# A helical minibinder against a Paraburkholderia DUF1488 protein

The surface covered in this run was a stretch of loop and strand on a DUF1488 domain-containing protein from Paraburkholderia, together with a neighbouring strand and the edge of a helix. An 86-residue minibinder lay across it. All structures and outcomes here came from computation: they are plausible predictions that no experiment has checked.

Target sequence: MLFSLMLGFPGQGGDMTRNTVWSVLDESMSMAIKFKLEVDGVVHDAKISYEALRDHFGADDAAGSEEAAFYANADRIRDVAAAKVVRGERDPITMRSRDF

Starting binder: MPEFIRRLVEELYAEVRRAGPRPRIQRLIDREIREYARKLVAADALKRRLERAGGGAGAAVAAVEDYIRKLVRSLIQTVPPLLSMN

The binder's second helix met the target's W22 and S23 and formed salt bridges to its K36 and E38. The third helix followed the target segment from W22 to S28 and also reached its E67. Each mutant was built on the current lead, the best design up to that point, and compared with it.

## The first helix and the contact with target D26

The first mutation, R18→A, removed an arginine in the binder's first helix that had no lasting contact with the target. The binder was predicted to bind about as well as before, and the starting design remained the lead. Alanine made no contact either, so the position probably lay too far away to matter.

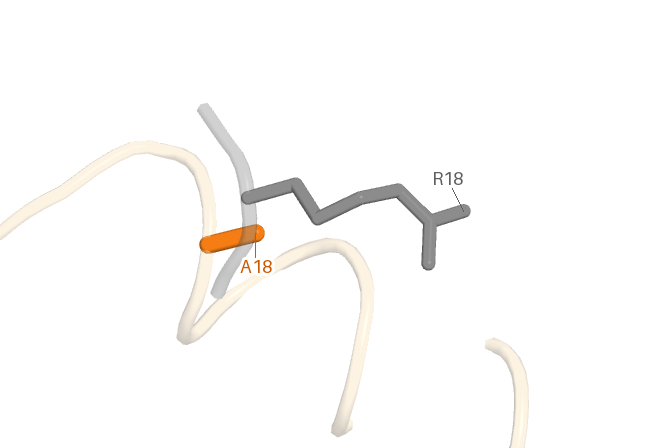
Binder R18→A, with no target residue near enough to draw; close-ups show the old side chain in gray, the new one in orange and target residues in blue. Only one of the repeated predictions is pictured each time, with dashes for its possible hydrogen bonds; only those that persist from model to model count as bonds in the text.

K70→Y replaced a third-helix lysine that lay against the target's D26, formed a salt bridge with it and hydrogen-bonded to the target's S28. This was a major downgrade to predicted binding. The mutant could not be placed reliably, so its contacts were unknown, but a rigid, neutral ring would be a poor substitute for a flexible cation beside an aspartate.

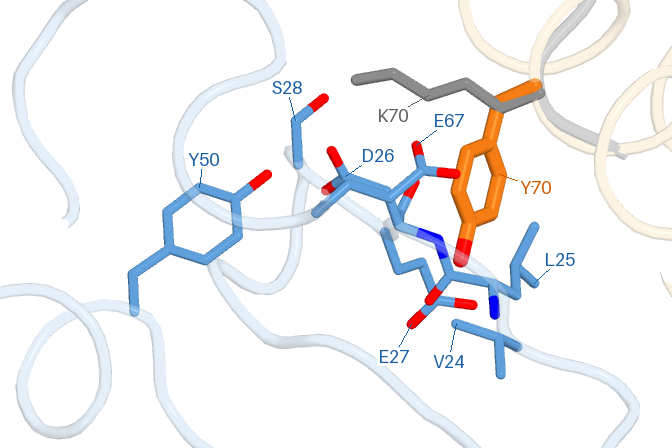
K70→Y, overlaid on the earlier pose, near target residues including D26 and S28.

## The second helix and target S23

Binder Y36 rested on the target's S23 and hydrogen-bonded to its backbone. Y36→D brought a loss of predicted affinity. Aspartate held no contact, and the binder's T78 also stopped leaning on S23. The lost contacts may have contributed, as may the added negative charge facing a surface that already carried several acids.

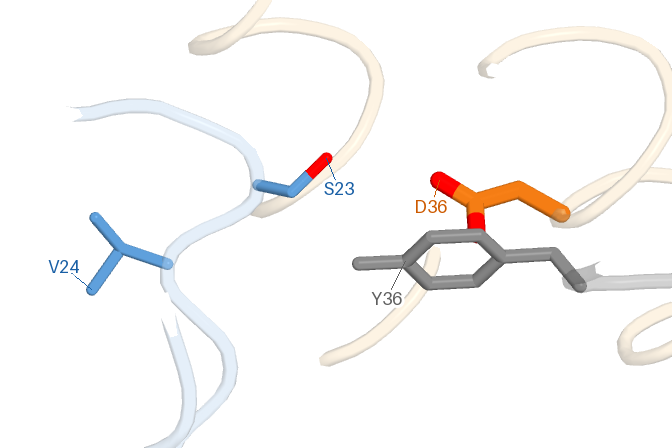
Y36→D beside target S23 and V24.

R31→D reversed a charge on the same helix, where the arginine had no persistent target partner. Modelled binding ended up about the same. The aspartate found no partner either, which suggested that charge mattered little at this position outside the contact surface.

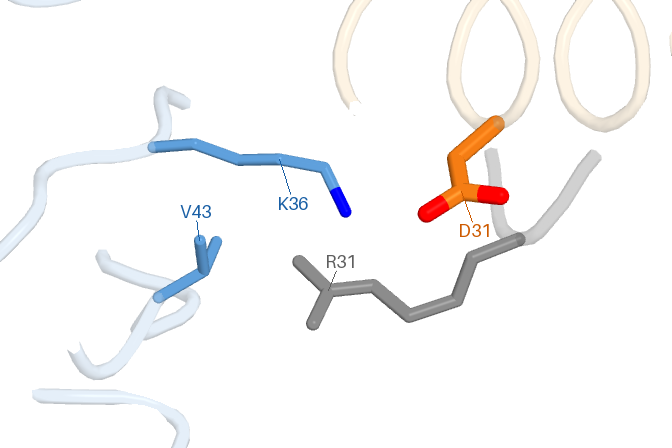
R31→D with target K36 and V43.

Binder E32 lay against the target's W22 and K36, hydrogen-bonded to its S23 and formed a salt bridge with K36. E32→H was a severe setback for predicted binding, and no dependable arrangement of the complex emerged. Histidine, shorter and mostly neutral, probably could not replace a carboxylate that tied the target's loop and strand together.

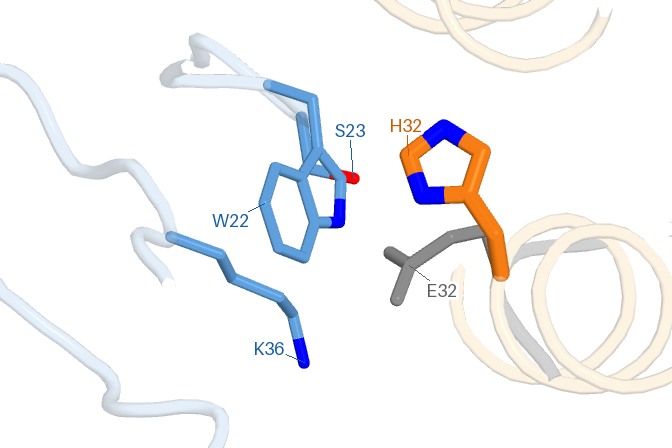
E32→H, overlaid on the earlier pose, with target W22, S23 and K36.

## The third helix along the target strand

K70→R kept the positive charge of the lysine that engaged the target's D26 and S28. Predicted affinity fell. Arginine made only a hydrogen bond to the D26 backbone, while the binder's P81 and S84 picked up the target's M16, and its M85 picked up W22. Those additions did not compensate. Taken with the tyrosine mutant, this suggested that the site favored lysine's slender shape as well as its charge.

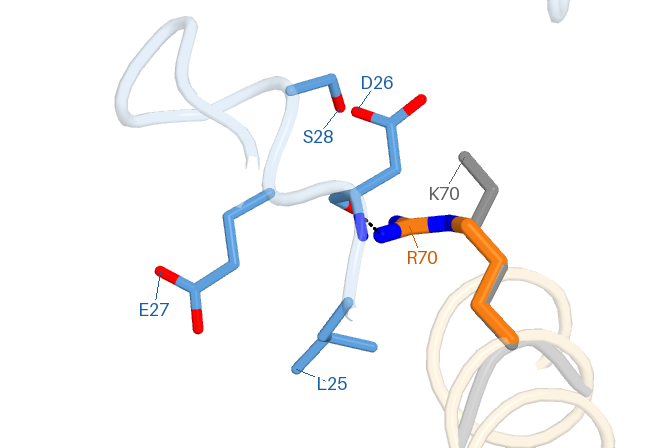
K70→R near target D26 and S28, with the old binder overlaid on the new pose.

Binder T78 sat against the target's W22 and S23 and hydrogen-bonded to the S23 backbone. With T78→M, the binder was expected to bind less well. Methionine only grazed those two residues and made no hydrogen bond. It lacks a hydroxyl, and its length probably suited so close an approach poorly.

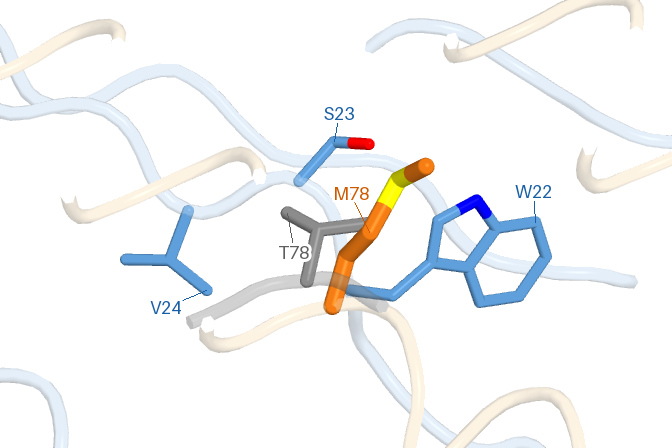
T78→M facing target W22, S23 and V24.

Y67→L changed a binder tyrosine that just brushed the target's L25 and E27. It counted as a downgrade in the model. Leucine kept no regular contact. The ring may have usefully covered the edge of the interface, though such faint contacts hardly explained the result.

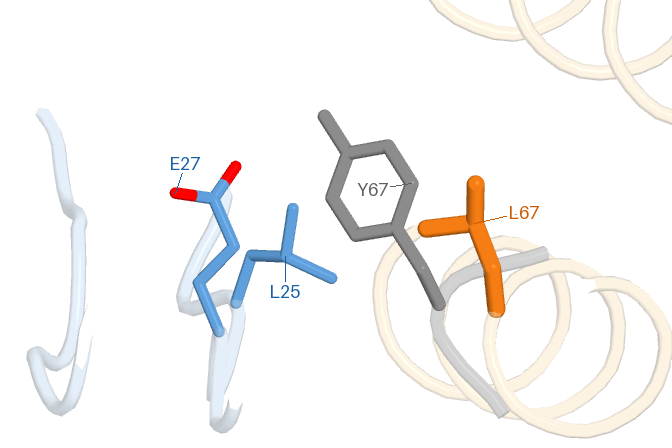
Binder Y67→L near target L25 and E27.

## The second helix beside target K36 and V43

Binder L28 was in light contact with the target's W22 and V43. L28→H gave a large drop in predicted affinity. Histidine settled against V43, but the binder shifted and its R24 lost the salt bridge to the target's E38. A polar ring between hydrophobic neighbours may have disturbed the seating of the whole helix.

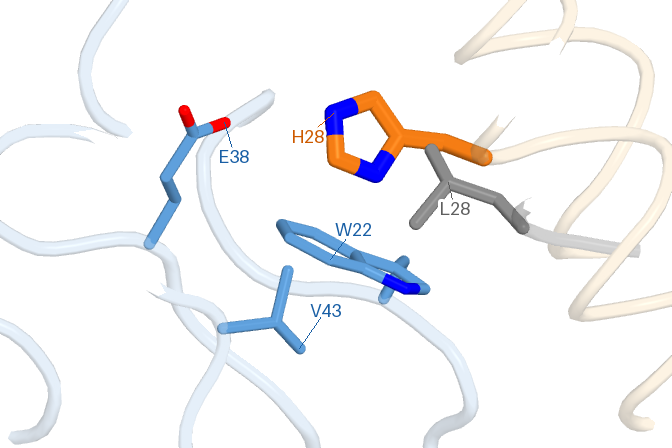
Binder L28→H among target W22, E38 and V43.

E35→Y removed the binder's other salt bridge to the target's K36. Binding came out much worse in the prediction. Tyrosine found no stable partner, the binder moved, and its T78 lost contact with the target's S23. The target lysine seemed to need both glutamates, E32 and E35, to hold the helix in place.

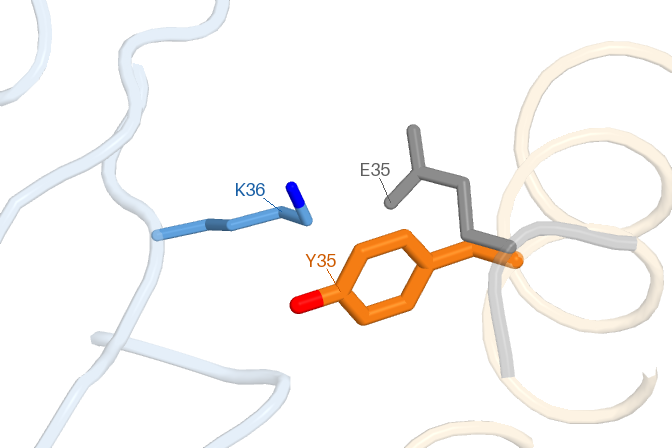
E35→Y opposite target K36.

## The end of the third helix and target W22

P81→A replaced a third-helix proline that had no sustained contact with the target. This was an upgrade to predicted binding, and the mutant became the current lead. The binder repositioned, with alanine lightly touching the target's F9, T20, V21 and W22, and binder M85 coming to rest on W22. Restoring a backbone NH may have let the helix end settle closer to the target loop.

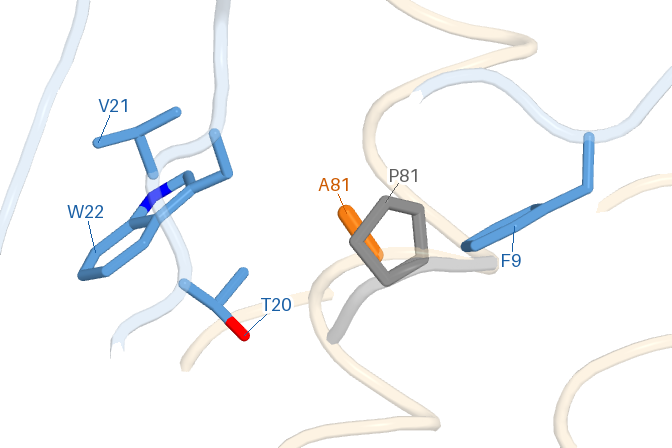
P81→A near target F9, T20, V21 and W22, with the old binder overlaid on the new pose.

On that lead, T78→S trimmed a methyl group from the threonine that contacted the target's W22 and S23 and bonded to the S23 backbone. Predicted affinity rose, and this mutant took over, carrying both A81 and S78. Serine kept the hydrogen bond while giving up the packing. The binder shifted again, and its M85 reached the target's E38. A smaller hydroxyl side chain probably allowed a better fit, consistent with the result for methionine.

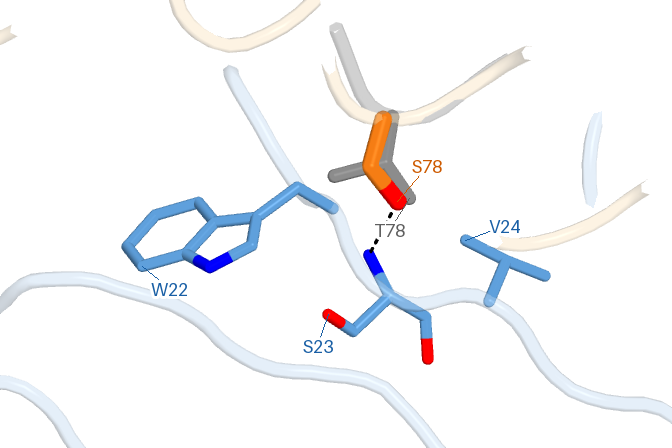
T78→S facing target W22, S23 and V24.

Binder L82 lay against the target's W22. After L82→P, the binder was predicted to bind far more weakly. Proline lost that contact and the pose changed. The mutation removed a hydrophobic partner for the indole and probably distorted the helix too, and the two effects could not be separated.

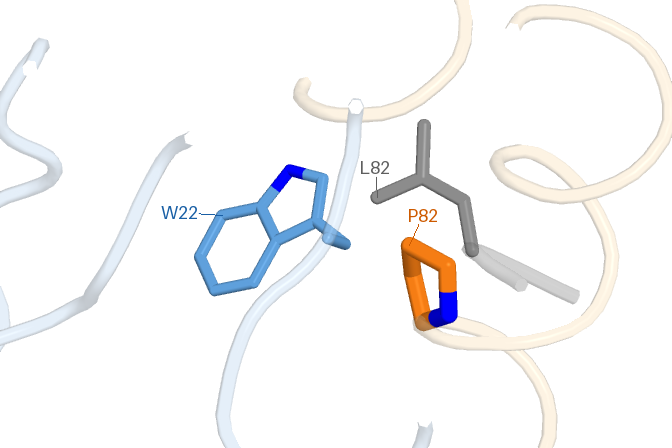
L82→P beside target W22.

P80→R exchanged a binder proline that, in the current lead, leaned on the target's F9. The change was neutral for modelled binding and was not kept. Arginine made no lasting contact; binder S78 gained one with the target's W22, and binder K70 stopped pressing on the target's D26. The F9 contact appeared dispensable, or its loss was offset.

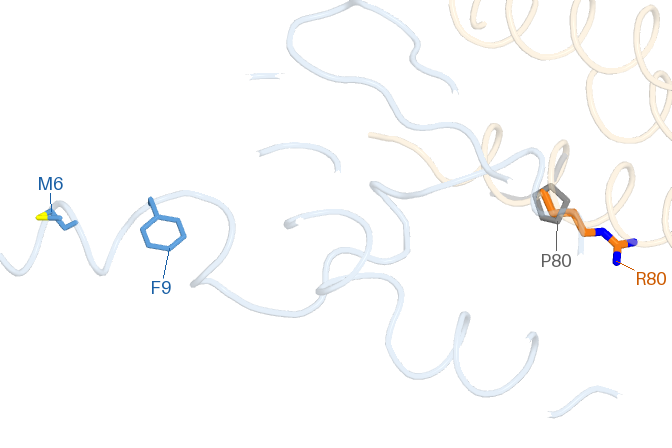
P80→R near target M6 and F9.

## Contacts with target L25 and E67

L71→N put a polar amide where a binder leucine met the target's L25. Predicted affinity was roughly level, so the lead stood. Asparagine still lay against L25, while binder K70 traded its packing with the target's D26 for a hydrogen bond to that residue's backbone. A side chain of similar size seemed sufficient here, even a polar one.

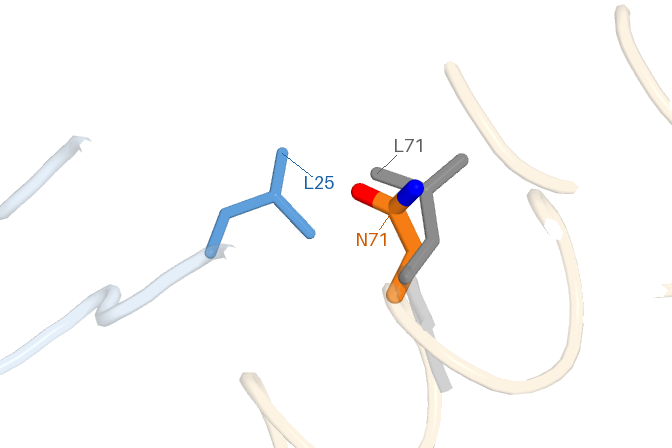
Binder L71→N against target L25.

Binder R73 formed a salt bridge with the target's E67. With R73→M, computed binding ended up weaker. Methionine engaged nothing consistently, and binder K70 lost its packing with the target's D26. Since that packing had also gone in two neutral mutants, the missing charge pair was the likelier cause.

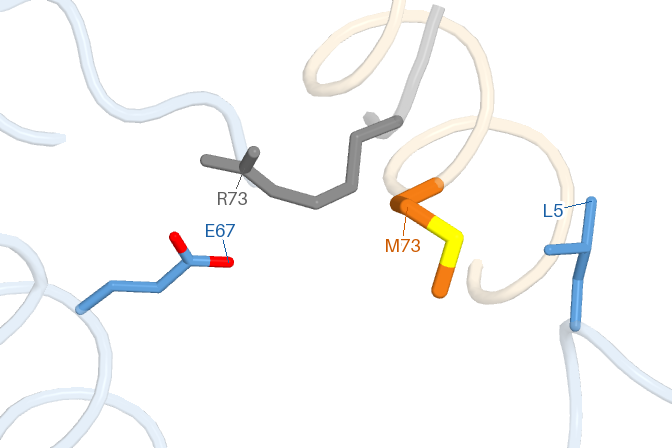
R73→M with target L5 and E67.

## Around the target loop from T20 to S23

A81→H enlarged the binder alanine that skimmed the target's T20, V21 and W22. It was a step down in predicted binding. Histidine hydrogen-bonded to the V21 backbone and lay against W22, but binder M85 lost the target's E38. The ring probably cost more in overall fit than it earned locally, leaving alanine the best of the residues tried here.

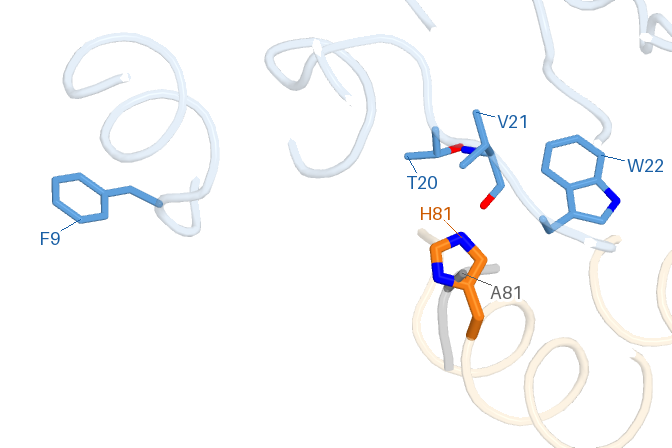
A81→H near target F9, T20, V21 and W22.

S78→K replaced the binder serine that hydrogen-bonded to the backbone of the target's S23. Predicted affinity dropped steeply, and the model gave no trustworthy placement. As with methionine, a long side chain probably did not fit. Lysine would also have brought a positive charge near the target's K36.

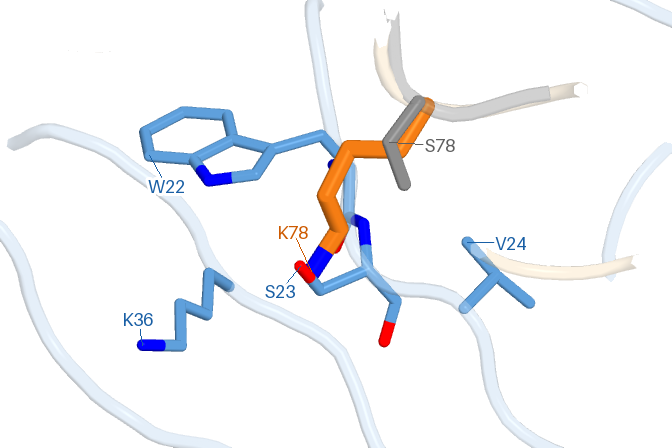
S78→K, overlaid on the earlier pose, with target W22, S23, V24 and K36.

Y36→T shortened the binder tyrosine, which in the current lead still rested on the target's S23 but no longer hydrogen-bonded to it. The binder was predicted to bind better, and this mutant became the lead. Threonine had no regular target contact, but binder S78 now lay against the target's W22. Removing the ring may have eased the approach without adding aspartate's charge. The aspartate had been tested in the starting design, however, where the tyrosine still made its hydrogen bond, so the two mutants were not directly comparable.

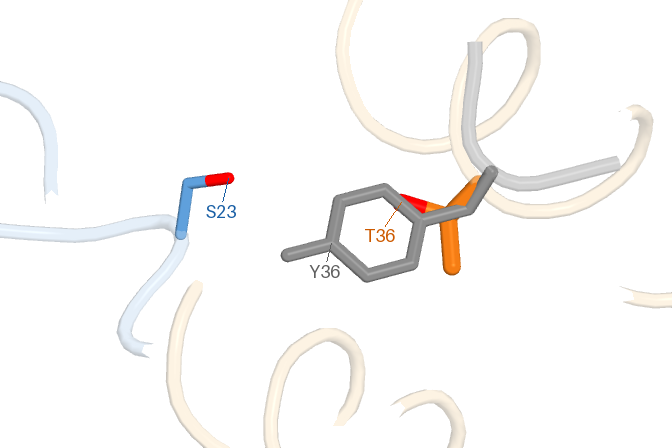
Y36→T beside target S23.

## The complex as a whole

The best design overall combined P81→A, T78→S and Y36→T. It was predicted to bind far better than the starting binder, and its interface was modelled with confidence.

Final binder: MPEFIRRLVEELYAEVRRAGPRPRIQRLIDREIRETARKLVAADALKRRLERAGGGAGAAVAAVEDYIRKLVRSLIQSVPALLSMN

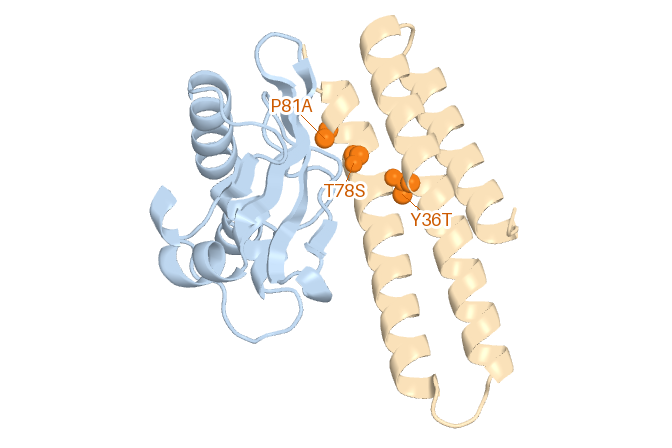
The final complex, with the target in pale blue, the binder in pale orange and the side chains changed from the start as orange spheres.

## What this surface asks of a binder

The predictions favored an interface centred on the target's W22 and S23. In the final design, binder E32, S78, L82 and M85 gathered around the tryptophan. Position 78 did best with a small hydroxyl side chain bonded to the S23 backbone, position 81 with alanine, and position 82 with leucine. A small, neutral threonine suited binder position 36 once positions 78 and 81 had changed, and leucine was preferred to histidine at binder position 28.

Around that core, the predictions favored matching the target's charges: glutamates at binder 32 and 35 for target K36, and arginine at 73 for target E67. Lysine was preferred at 70, beside target D26, although only their packing remained in the final model. Binder R24 paired with target E38, S74 bonded to the backbone of target V24, and Q77 bonded to target Y71, but none of these was mutated. Binder positions 18, 31, 71 and 80 tolerated the single substitution each received.

The changes to avoid, by these predictions, were long or bulky side chains at binder 78 and 81, proline at 82, aspartate at 36, leucine in place of the binder's Y67, and loss of the charges at 32, 35, 70 or 73. New contacts at a mutated residue did not ensure better predicted binding; every gain came from a smaller side chain, which seemed to let the rest of the binder sit better against the target.